Antibody swaps against an anti-sigma factor antagonist

The target is a bacterial anti-sigma factor antagonist, with residues written unprefixed: MALKMTNREVDGVSVVALDGRIVLGEESNALREKVKGLISAGKKKIVLNMDNVTFIDSAGLGTLVAAHHSAKSQGAGLRLCHLGSKFQEVLQITKLMTVFDVYNTEAEAVASFSK

The starting antibody Fv, numbered sequentially along its heavy (H:) and light (L:) chains, is: VH: QVQLQQSGPGLVKPSQTLSLTCAISGDSIGADLSASNWIRQSPSRGLEWLGRIIYSKRWQNDYALSVKSRITINPDTSKNQFSLQLNSVTPEDTAVYYCARLRLNLESRQEIWGQGTLVTVSS VL: DIQMTQSPSSLSASVGDRVTITCRASQTVSSSLAWYQQKPGKAPKLLIYAADNLESGVPSRFSGSGSGTDFTLTISSLQPEDFATYYCQQRYNYYTFGQGTKVEIK

Predicted starting complex, target first:
């Protein structure tokens, strides 16, 4: 599996650092199950740190969209941070930039839950 | 290495259809999150984006408003090409036409342009 | 349509000069702005994407800045091969190009 996920807690926020590729197959399935598992465990504040994501395909994008909607429907929040310029371009062309709650830094994404 | 090679006639009569093709080597037209574009350039209007096809689970087309009623862009996966058809041309459609391709999900970003084709619309 | 206006339309400069070209969008394009170089008879070549990211293989004397509606391309020390026409392009809502800035030898 070409995706490594590392969890930690920051001020009541579950931060998942994503490292590698978010693609069709076990990588996308694992990401889906990670978010689902956090929500099932009662975690309502989730940040995905994208700083080390090197590649994403359309299935990976679909998984992120589904995770965002799933979190929202269950009263949880999902934030993305550290989107590189490559991912910003992908989101613009696929018209998904306005779907996600995106932050420049992890600290900003965590702070967004404290309004 | 990805390369784009354009082909098609350089002279088209008014009211007819301008047709060009762009052949891709070193990559697949149906690669995921790829965008294949047509752009033209004329002295009077400068660089003008005409439209694109995007593959993301399925084919999607986006066309510039100025030409939307007259333009069609199609993939040809068997020949690894994409085409431009512009209907009902006038002398104002005279330009150098470029194809350009962007892979969005590569680990290193790539944007490749074709060599350009001068198309003159004249009687 | 998002209109892109470049300034100046042309400029004359000497080798070694610092050159600045600006681009203004009619509405916000966030950071979705690219800069291209074009030499006669050639296709445009991408220099900068997402406002300030240098394309692979482009010399470090090129830099971009700005967000929203106002953007700048800078060439820190002009070289002989930099005499060309430069275009900005917004990528926020489809694509729109600026009218170009011709950089000529003084």
């Amino acid at each position: 599996m070409a995706l490594k996920m590392t969890n930690r807690e920051v001020d009541g926020v579950s931060v998942v650092a994503l490292d590698g590729r978010i693609v069709l197959g076990e990588e996308s399935n694992a990401l889906r199950e990670k978010v689902k598992g956090l929500i099932s465990a009662g975690k309502k504040k989730i940040v995905l740190n994208m700083d080390n994501v090197t590649f994403i395909d359309s299935a990976g994008l679909g998984t992120l969209v589904a995770a965002h909607h799933s979190a929202k429907s269950q009263g949880a929040g999902l934030r993305l941070c550290h989107l590189g310029s490559k991912f910003q371009e992908v989101l613009q062309i696929t018209k998904l930039m306005t779907v996600f709650d995106v932050y420049n830094t992890e600290a900003e994404a965590v702070a967004s839950f404290s309004k | 290495q990805v390369q784009l090679q354009q082909s098609g006639p350089g002279l088209v009569k008014p009211s007819q259809t301008l047709s060009l093709t762009c052949a891709i080597s070193g990559d697949s037209i149906g690669a995921d999150l790829s965008a294949s574009n047509w752009i033209r350039q004329s002295p009077s209007r400068g660089l003008e984006w005409l439209g694109r096809i995007i593959y993301s689970k399925r084919w999607q087309n986006d066309y510039a408003l100025s030409v939307k009623s007259r333009i069609t862009i199609n993939p040809d996966t068997s020949k690894n090409q994409f085409s431009l058809q512009l209907n009902s041309v006038t002398p104002e459609d005279t330009a150098v036409y470029y194809c350009a391709r962007l892979r969005l999900n590569l680990e290193s970003r790539q944007e490749i342009w074709g060599q350009g084709t001068l198309v003159t619309v004249s009687s | 349509d998002i209109q892109m206006t470049q300034s100046p339309s042309s400029l004359s400069a000497s080798v070694g000069d610092r050159v600045t070209i600006t681009c203004r969008a009619s509405q916000t394009v966030s950071s979705s702005l690219a800069w291209y170089q074009q030499k006669p008879g050639k296709a445009p070549k991408l220099l900068i994407y997402a406002a300030d990211n240098l394309e692979s293989g482009v010399p470090s004397r090129f830099s971009g800045s700005g967000s929203g509606t106002d953007f700048t391309l800078t060439i820190s020390s002009l070289q002989p091969e930099d005499f060309a026409t430069y275009y900005c392009q917004q990528r926020y809502n489809y694509y729109t190009f600026g009218q170009g800035t011709k950089v000529e030898i003084k």

All structures here are computed models, and all binding outcomes are predictions drawn from them rather than measurements.

Is the H:Leu33Asn/L:Arg91Gly mutant predicted to bind the target more strongly?

Prediction: No, it appears to bind far more weakly, and the starting design remains the baseline. H:Leu33 in CDR-H1 rests against Asp57, Ser58 and Leu61, while L:Arg91 in CDR-L3 forms a salt bridge with Glu89. The swaps remove a hydrophobic side chain and a charge, but the mutant has no reliable pose, and either could be responsible.

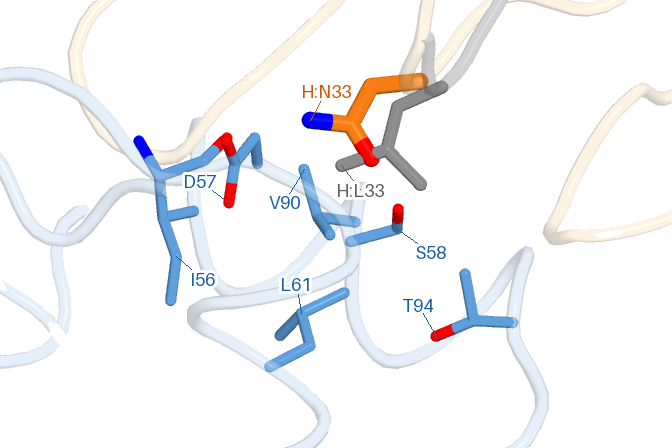
H:Leu33Asn overlaid on the baseline pose near Asp57, Ser58 and Leu61, with the old side chain gray, the new one orange and target residues blue. The close-ups each come from a single predicted structure, whose polar contacts are dashed; the description keeps to bonds found in a majority of the models.

How would H:Leu33Asn alone change the interaction?

Prediction: It would weaken it greatly, so it is dropped. Even with L:Arg91 intact, no dependable pose emerges. Polar asparagine is probably a poor substitute for leucine against the hydrophobic Leu61.

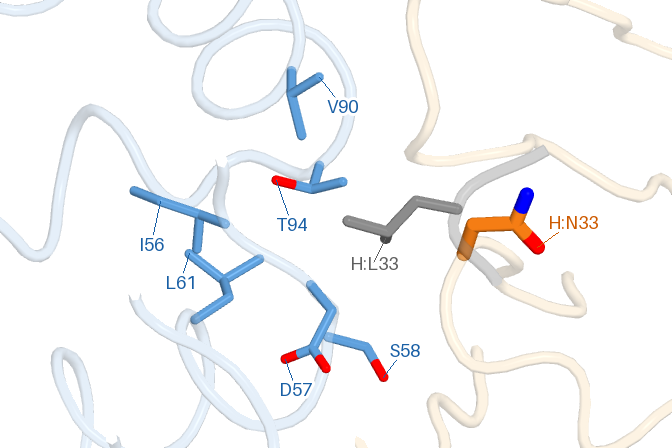
H:Leu33Asn with target Ile56, Asp57, Ser58 and Leu61.

Could L:Ser31Val weaken the interaction?

Prediction: Unlikely; it should strengthen it, and this mutant becomes the baseline. The CDR-L1 serine has no lasting target contact, whereas valine sits against Ser85 on a target helix. L:Ala50 also gains contact with Ser85, and L:Asn53 with Lys86. A small nonpolar branch may help the light chain settle here.

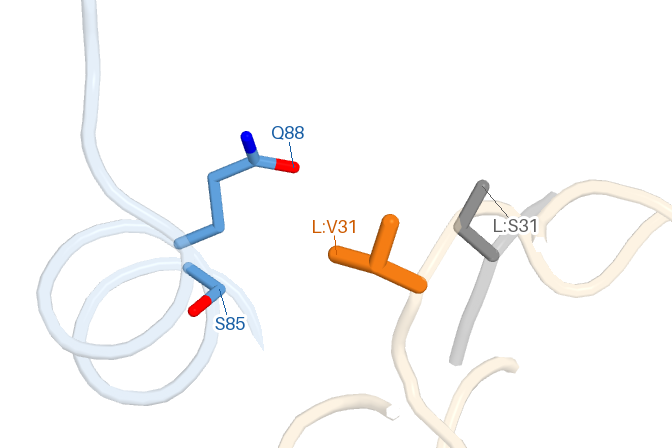
L:Ser31Val with target Ser85 and Gln88.

Can I order H:Leu33Ser/H:Leu104Gln without expecting to lose binding?

Prediction: No, binding likely drops steeply, and the baseline stands. H:Leu33 lies against Asp57 and Leu61, and H:Leu104 in CDR-H3 against Ile93. With both made polar, the model finds no trustworthy pose. Lost hydrophobic packing is a plausible cause, though the two effects cannot be separated.

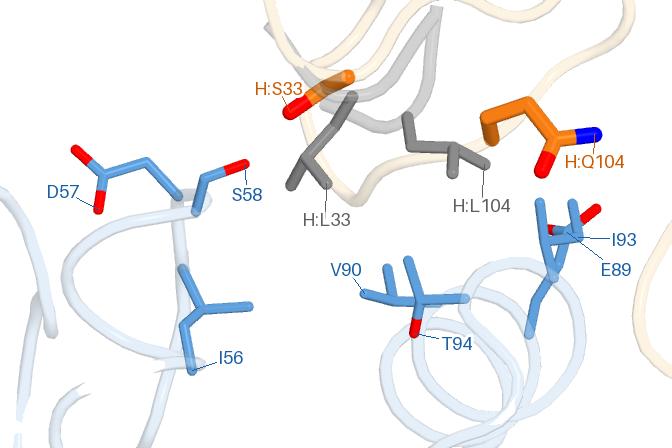
H:Leu33Ser/H:Leu104Gln overlaid on the baseline pose near Asp57, Ser58 and Ile93.

Would H:Asp32Glu be a gain or a loss for binding?

Prediction: A large loss, so the aspartate stays. Despite the like charge of nearby Asp57, this CDR-H1 residue hydrogen-bonds to the side chain and backbone of Ser58. Glutamate only grazes Ser58, and contacts from H:Leu33 to Asp57, H:Ser56 to Ser58 and L:Asn53 to Lys86 disappear. The extra methylene probably carries the carboxylate out of position.

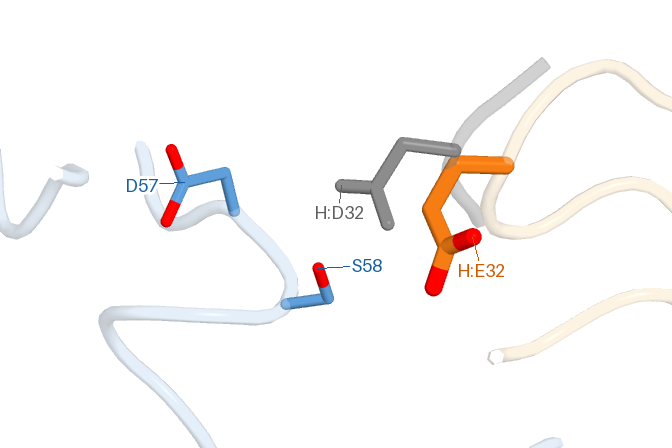
H:Asp32Glu with target Asp57 and Ser58.

What would you expect if L:Asn53Ser were tested against the target?

Prediction: Expect roughly unchanged binding, and the baseline stays. The CDR-L2 asparagine hydrogen-bonds to Ser85 and touches Lys86. The shorter serine keeps neither contact, and L:Tyr92 loses its packing on Gln92, so these interactions seem dispensable here.

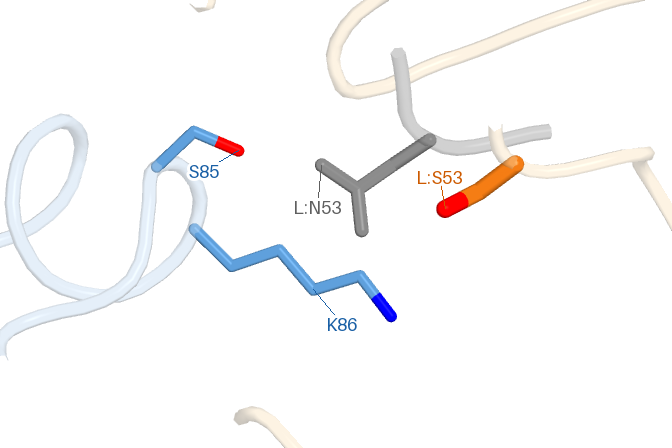
L:Asn53Ser with target Ser85 and Lys86.

Is the H:Ser56Gly mutant predicted to bind more strongly?

Prediction: No, it appears comparable and is not kept. Glycine gives up a CDR-H2 hydrogen bond to Ser58, and H:Leu106 loses contact with Thr54. Meanwhile H:Leu33 meets Ser58, L:Ala50 meets Glu89, and H:Arg52 bonds to the Ile93 backbone. Either these gains compensate or the hydroxyl contributes little.

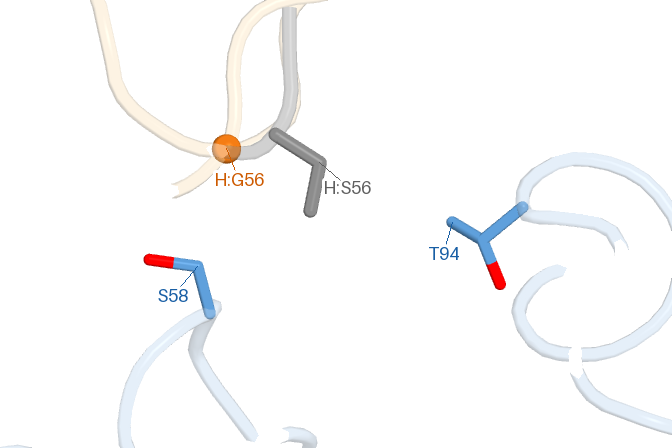
H:Ser56Gly with target Ser58 and Thr94.

How would H:Ile29Val/L:Ser32Ile change the interaction?

Prediction: It would strengthen it, and both swaps enter the baseline. Neither residue at H:29 in CDR-H1 holds a target contact. In CDR-L1, serine merely brushes Gln92, while isoleucine lies across Gln88, Glu89 and Gln92, whose carbon stems can support nonpolar packing. H:Leu33, H:Arg52 and H:Leu106 also gain contacts, while H:Ser56 loses its hydrogen bond. The new isoleucine is a plausible explanation, but neither swap is tested alone.

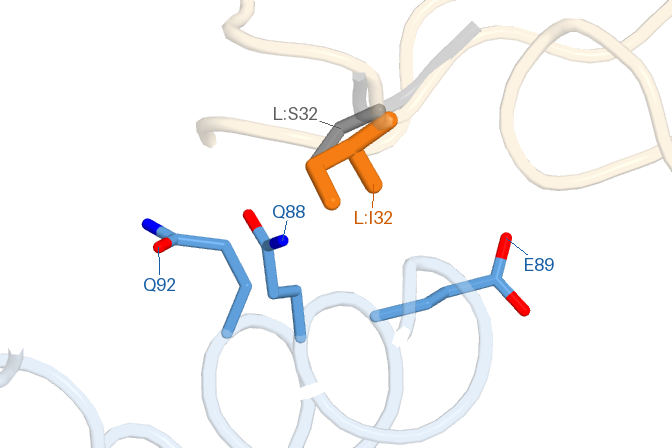
L:Ser32Ile with target Gln88, Glu89 and Gln92.

Could L:Asp52Glu weaken the interaction?

Prediction: Unlikely; it should stay similar, and the baseline is unchanged. Both acids only skim Ser85 from CDR-L2, so the added length probably has little to disturb.

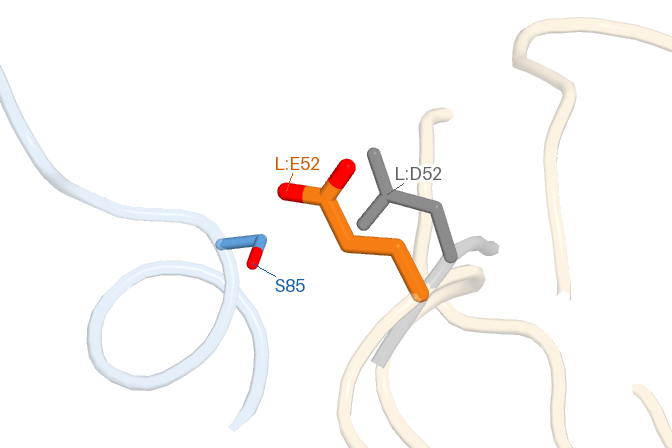
L:Asp52Glu with target Ser85.

Can I order L:Val31Gln and expect binding to hold?

Prediction: No, binding likely drops, so valine stays. Glutamine still rests on Ser85, but H:Leu33 loses Ser58 and H:Leu106 loses Val53, while H:Arg52 gains packing on Ile93 and H:Ser56 bonds to Ser58 again. The local contact does not explain the drop. With valine ahead of both serine and glutamine, the site seems to prefer a compact nonpolar group.

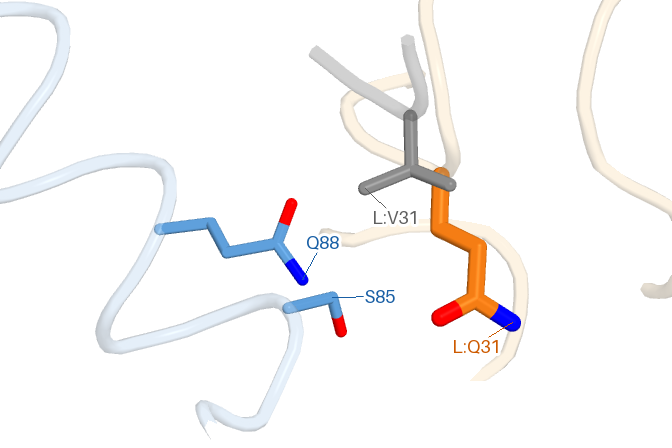
L:Val31Gln with target Ser85 and Gln88.

Would H:Asp32Asn be a gain or a loss for binding?

Prediction: A loss, and it is set aside. Asparagine removes the like-charge pairing with Asp57 but also loses the hydrogen bonds to Ser58. H:Leu33, H:Asn105 and H:Leu106 shed contacts, while others form at Glu89, Ile93 and Thr94. Since glutamate keeps the charge and asparagine the size, Ser58 seems to need both together: a short carboxylate to accept its hydrogen bonds.

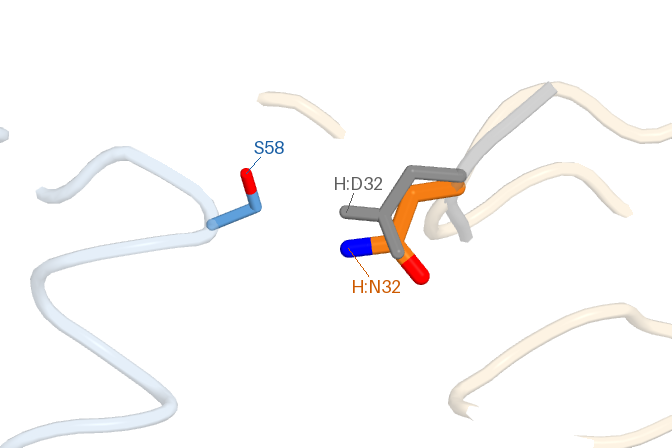
H:Asp32Asn with target Ser58, the baseline binder overlaid on the mutant's pose.

What would you expect if H:Ile54Leu were tested against the target?

Prediction: Expect stronger binding, probably, making this the new baseline. The CDR-H2 isoleucine hardly reaches Ile93, whereas leucine nestles against Thr94, although H:Arg52 loses its bond to the Ile93 backbone. The two side chains are isomers, so branching farther from the backbone likely gives a better fit.

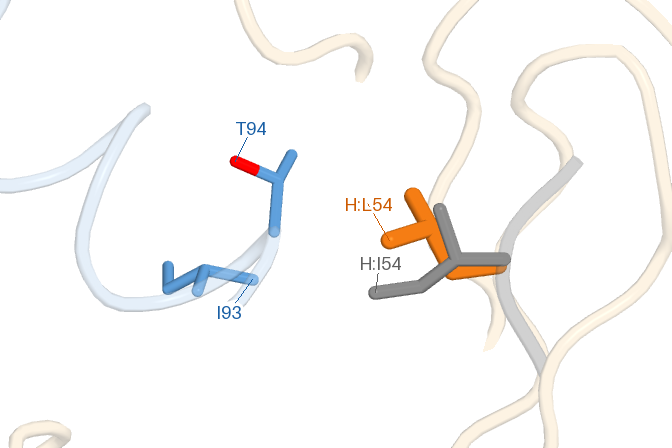
H:Ile54Leu with target Ile93 and Thr94.

Is the H:Ser56Ala/H:Arg58Ser mutant predicted to bind more strongly?

Prediction: No, it appears comparable, and neither CDR-H2 swap is kept. Serine and alanine at H:56 both make only glancing contact with target Ser58. Neither arginine nor serine at H:58 engages the target steadily, so little is at stake.

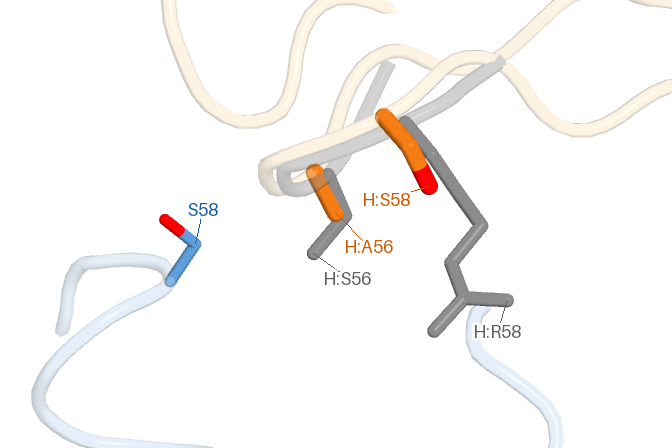
H:Ser56Ala/H:Arg58Ser with target Ser58.

How would H:Ser56Ala alone change the interaction?

Prediction: It likely wouldn't change it, and the baseline stands. The faint contact with Ser58 persists. Together with the glycine mutant, this suggests that the hydroxyl is optional.

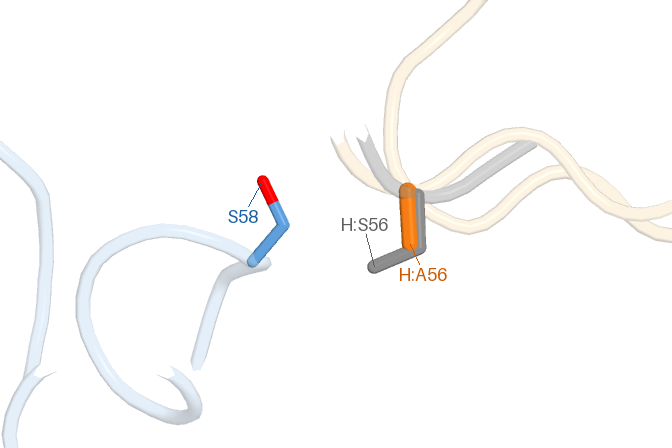
H:Ser56Ala with target Ser58.

Could H:Asn105Asp/H:Glu107Leu weaken the interaction?

Prediction: Yes, it likely weakens it greatly, so both CDR-H3 swaps are discarded. H:Glu107 forms a salt bridge with Arg21 and leans on Phe55. Leucine loses both, instead touching Thr54 and making a backbone hydrogen bond with Lys86, while L:Ser30 gains a bond to Gln88. H:Asp105 keeps the asparagine's contact with Phe55 but puts a charge beside the ring. The broken salt bridge, the new charge or both could be responsible.

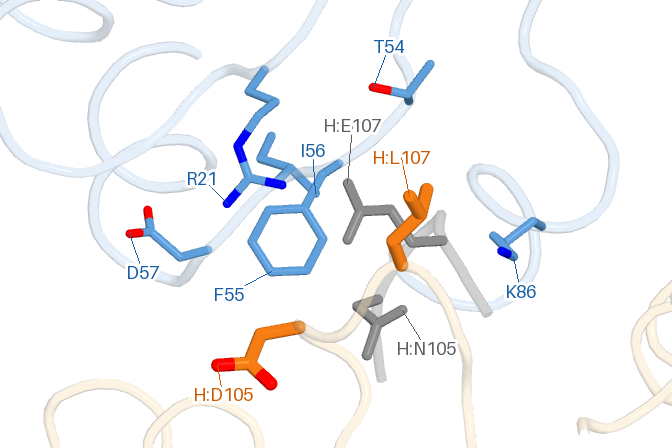
H:Asn105Asp/H:Glu107Leu with target Arg21, Thr54, Phe55 and Lys86.

Can I order H:Asp32Thr/H:Leu106Phe without expecting to lose binding?

Prediction: No, binding likely drops, and the baseline stays. Threonine loses the Ser58 hydrogen bonds and holds no target contact. H:Leu106 in CDR-H3 fits among Val53, Thr54, Phe55, Ile56, Lys86 and Phe87. The bulkier phenylalanine keeps Phe55, Ile56 and Phe87 and reaches Val90, but leaves the rest. H:Leu33 also loses Asp57 and H:Asn105 loses Phe55, despite gains at Glu89 and Ile93. Earlier swaps cast suspicion on losing the aspartate, but the effect of phenylalanine alone is unknown.

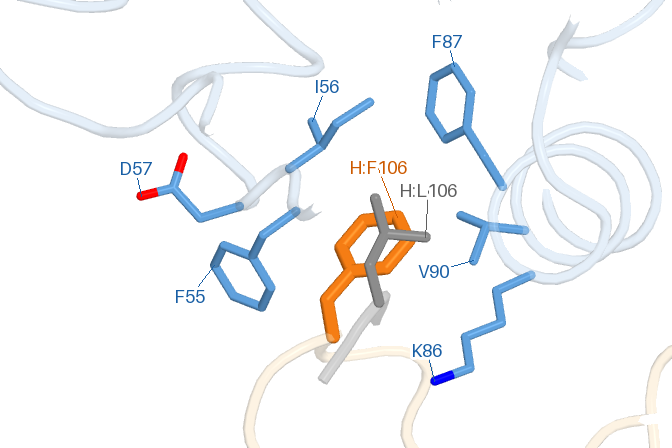
H:Leu106Phe with target Phe55, Ile56, Phe87 and Val90, the baseline binder overlaid on the mutant's pose.

The best design overall carries H:Ile29Val/H:Ile54Leu/L:Ser31Val/L:Ser32Ile. It has a confidently modeled interface and is predicted to bind far more strongly than the starting antibody.

Its sequence is: VH: QVQLQQSGPGLVKPSQTLSLTCAISGDSVGADLSASNWIRQSPSRGLEWLGRILYSKRWQNDYALSVKSRITINPDTSKNQFSLQLNSVTPEDTAVYYCARLRLNLESRQEIWGQGTLVTVSS VL: DIQMTQSPSSLSASVGDRVTITCRASQTVSVILAWYQQKPGKAPKLLIYAADNLESGVPSRFSGSGSGTDFTLTISSLQPEDFATYYCQQRYNYYTFGQGTKVEIK

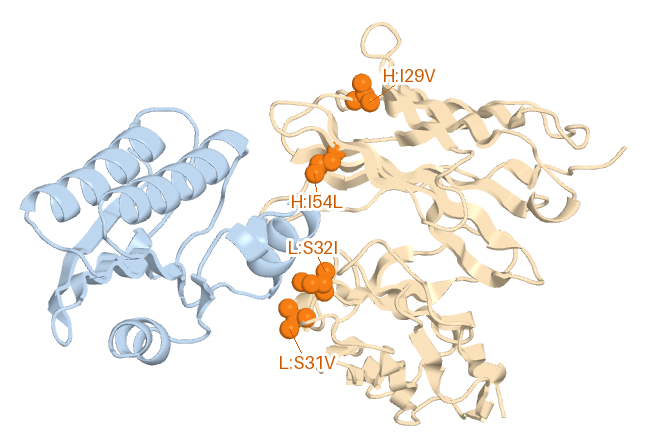
The final complex, with the target pale blue, the binder pale orange and the side chains that differ from the start as orange spheres.

The predictions favor aspartate at H:32 to hydrogen-bond with Ser58, and leucine at H:33 against Leu61. Along the target's helical surface from Ser85 to Thr94, they favor aliphatic side chains: valine at L:31, leucine at H:54 and, on the evidence of a paired swap, isoleucine at L:32.

The final model also places H:Leu104 on Ile93 and H:Leu106 in the largely hydrophobic patch around Phe55, Ile56 and Phe87. Salt bridges join H:Glu107 to Arg21, H:Arg109 and L:Arg91 to Glu89, and framework H:Asp62 to Lys95. These look worth keeping, though none is tested alone. H:56, H:58, L:52 and L:53 appear to tolerate the swaps tried.

The predictions argue against lengthening or neutralizing H:Asp32, putting polar residues at H:33 or L:31, and combining a charge at H:105 with loss of the acid at H:107.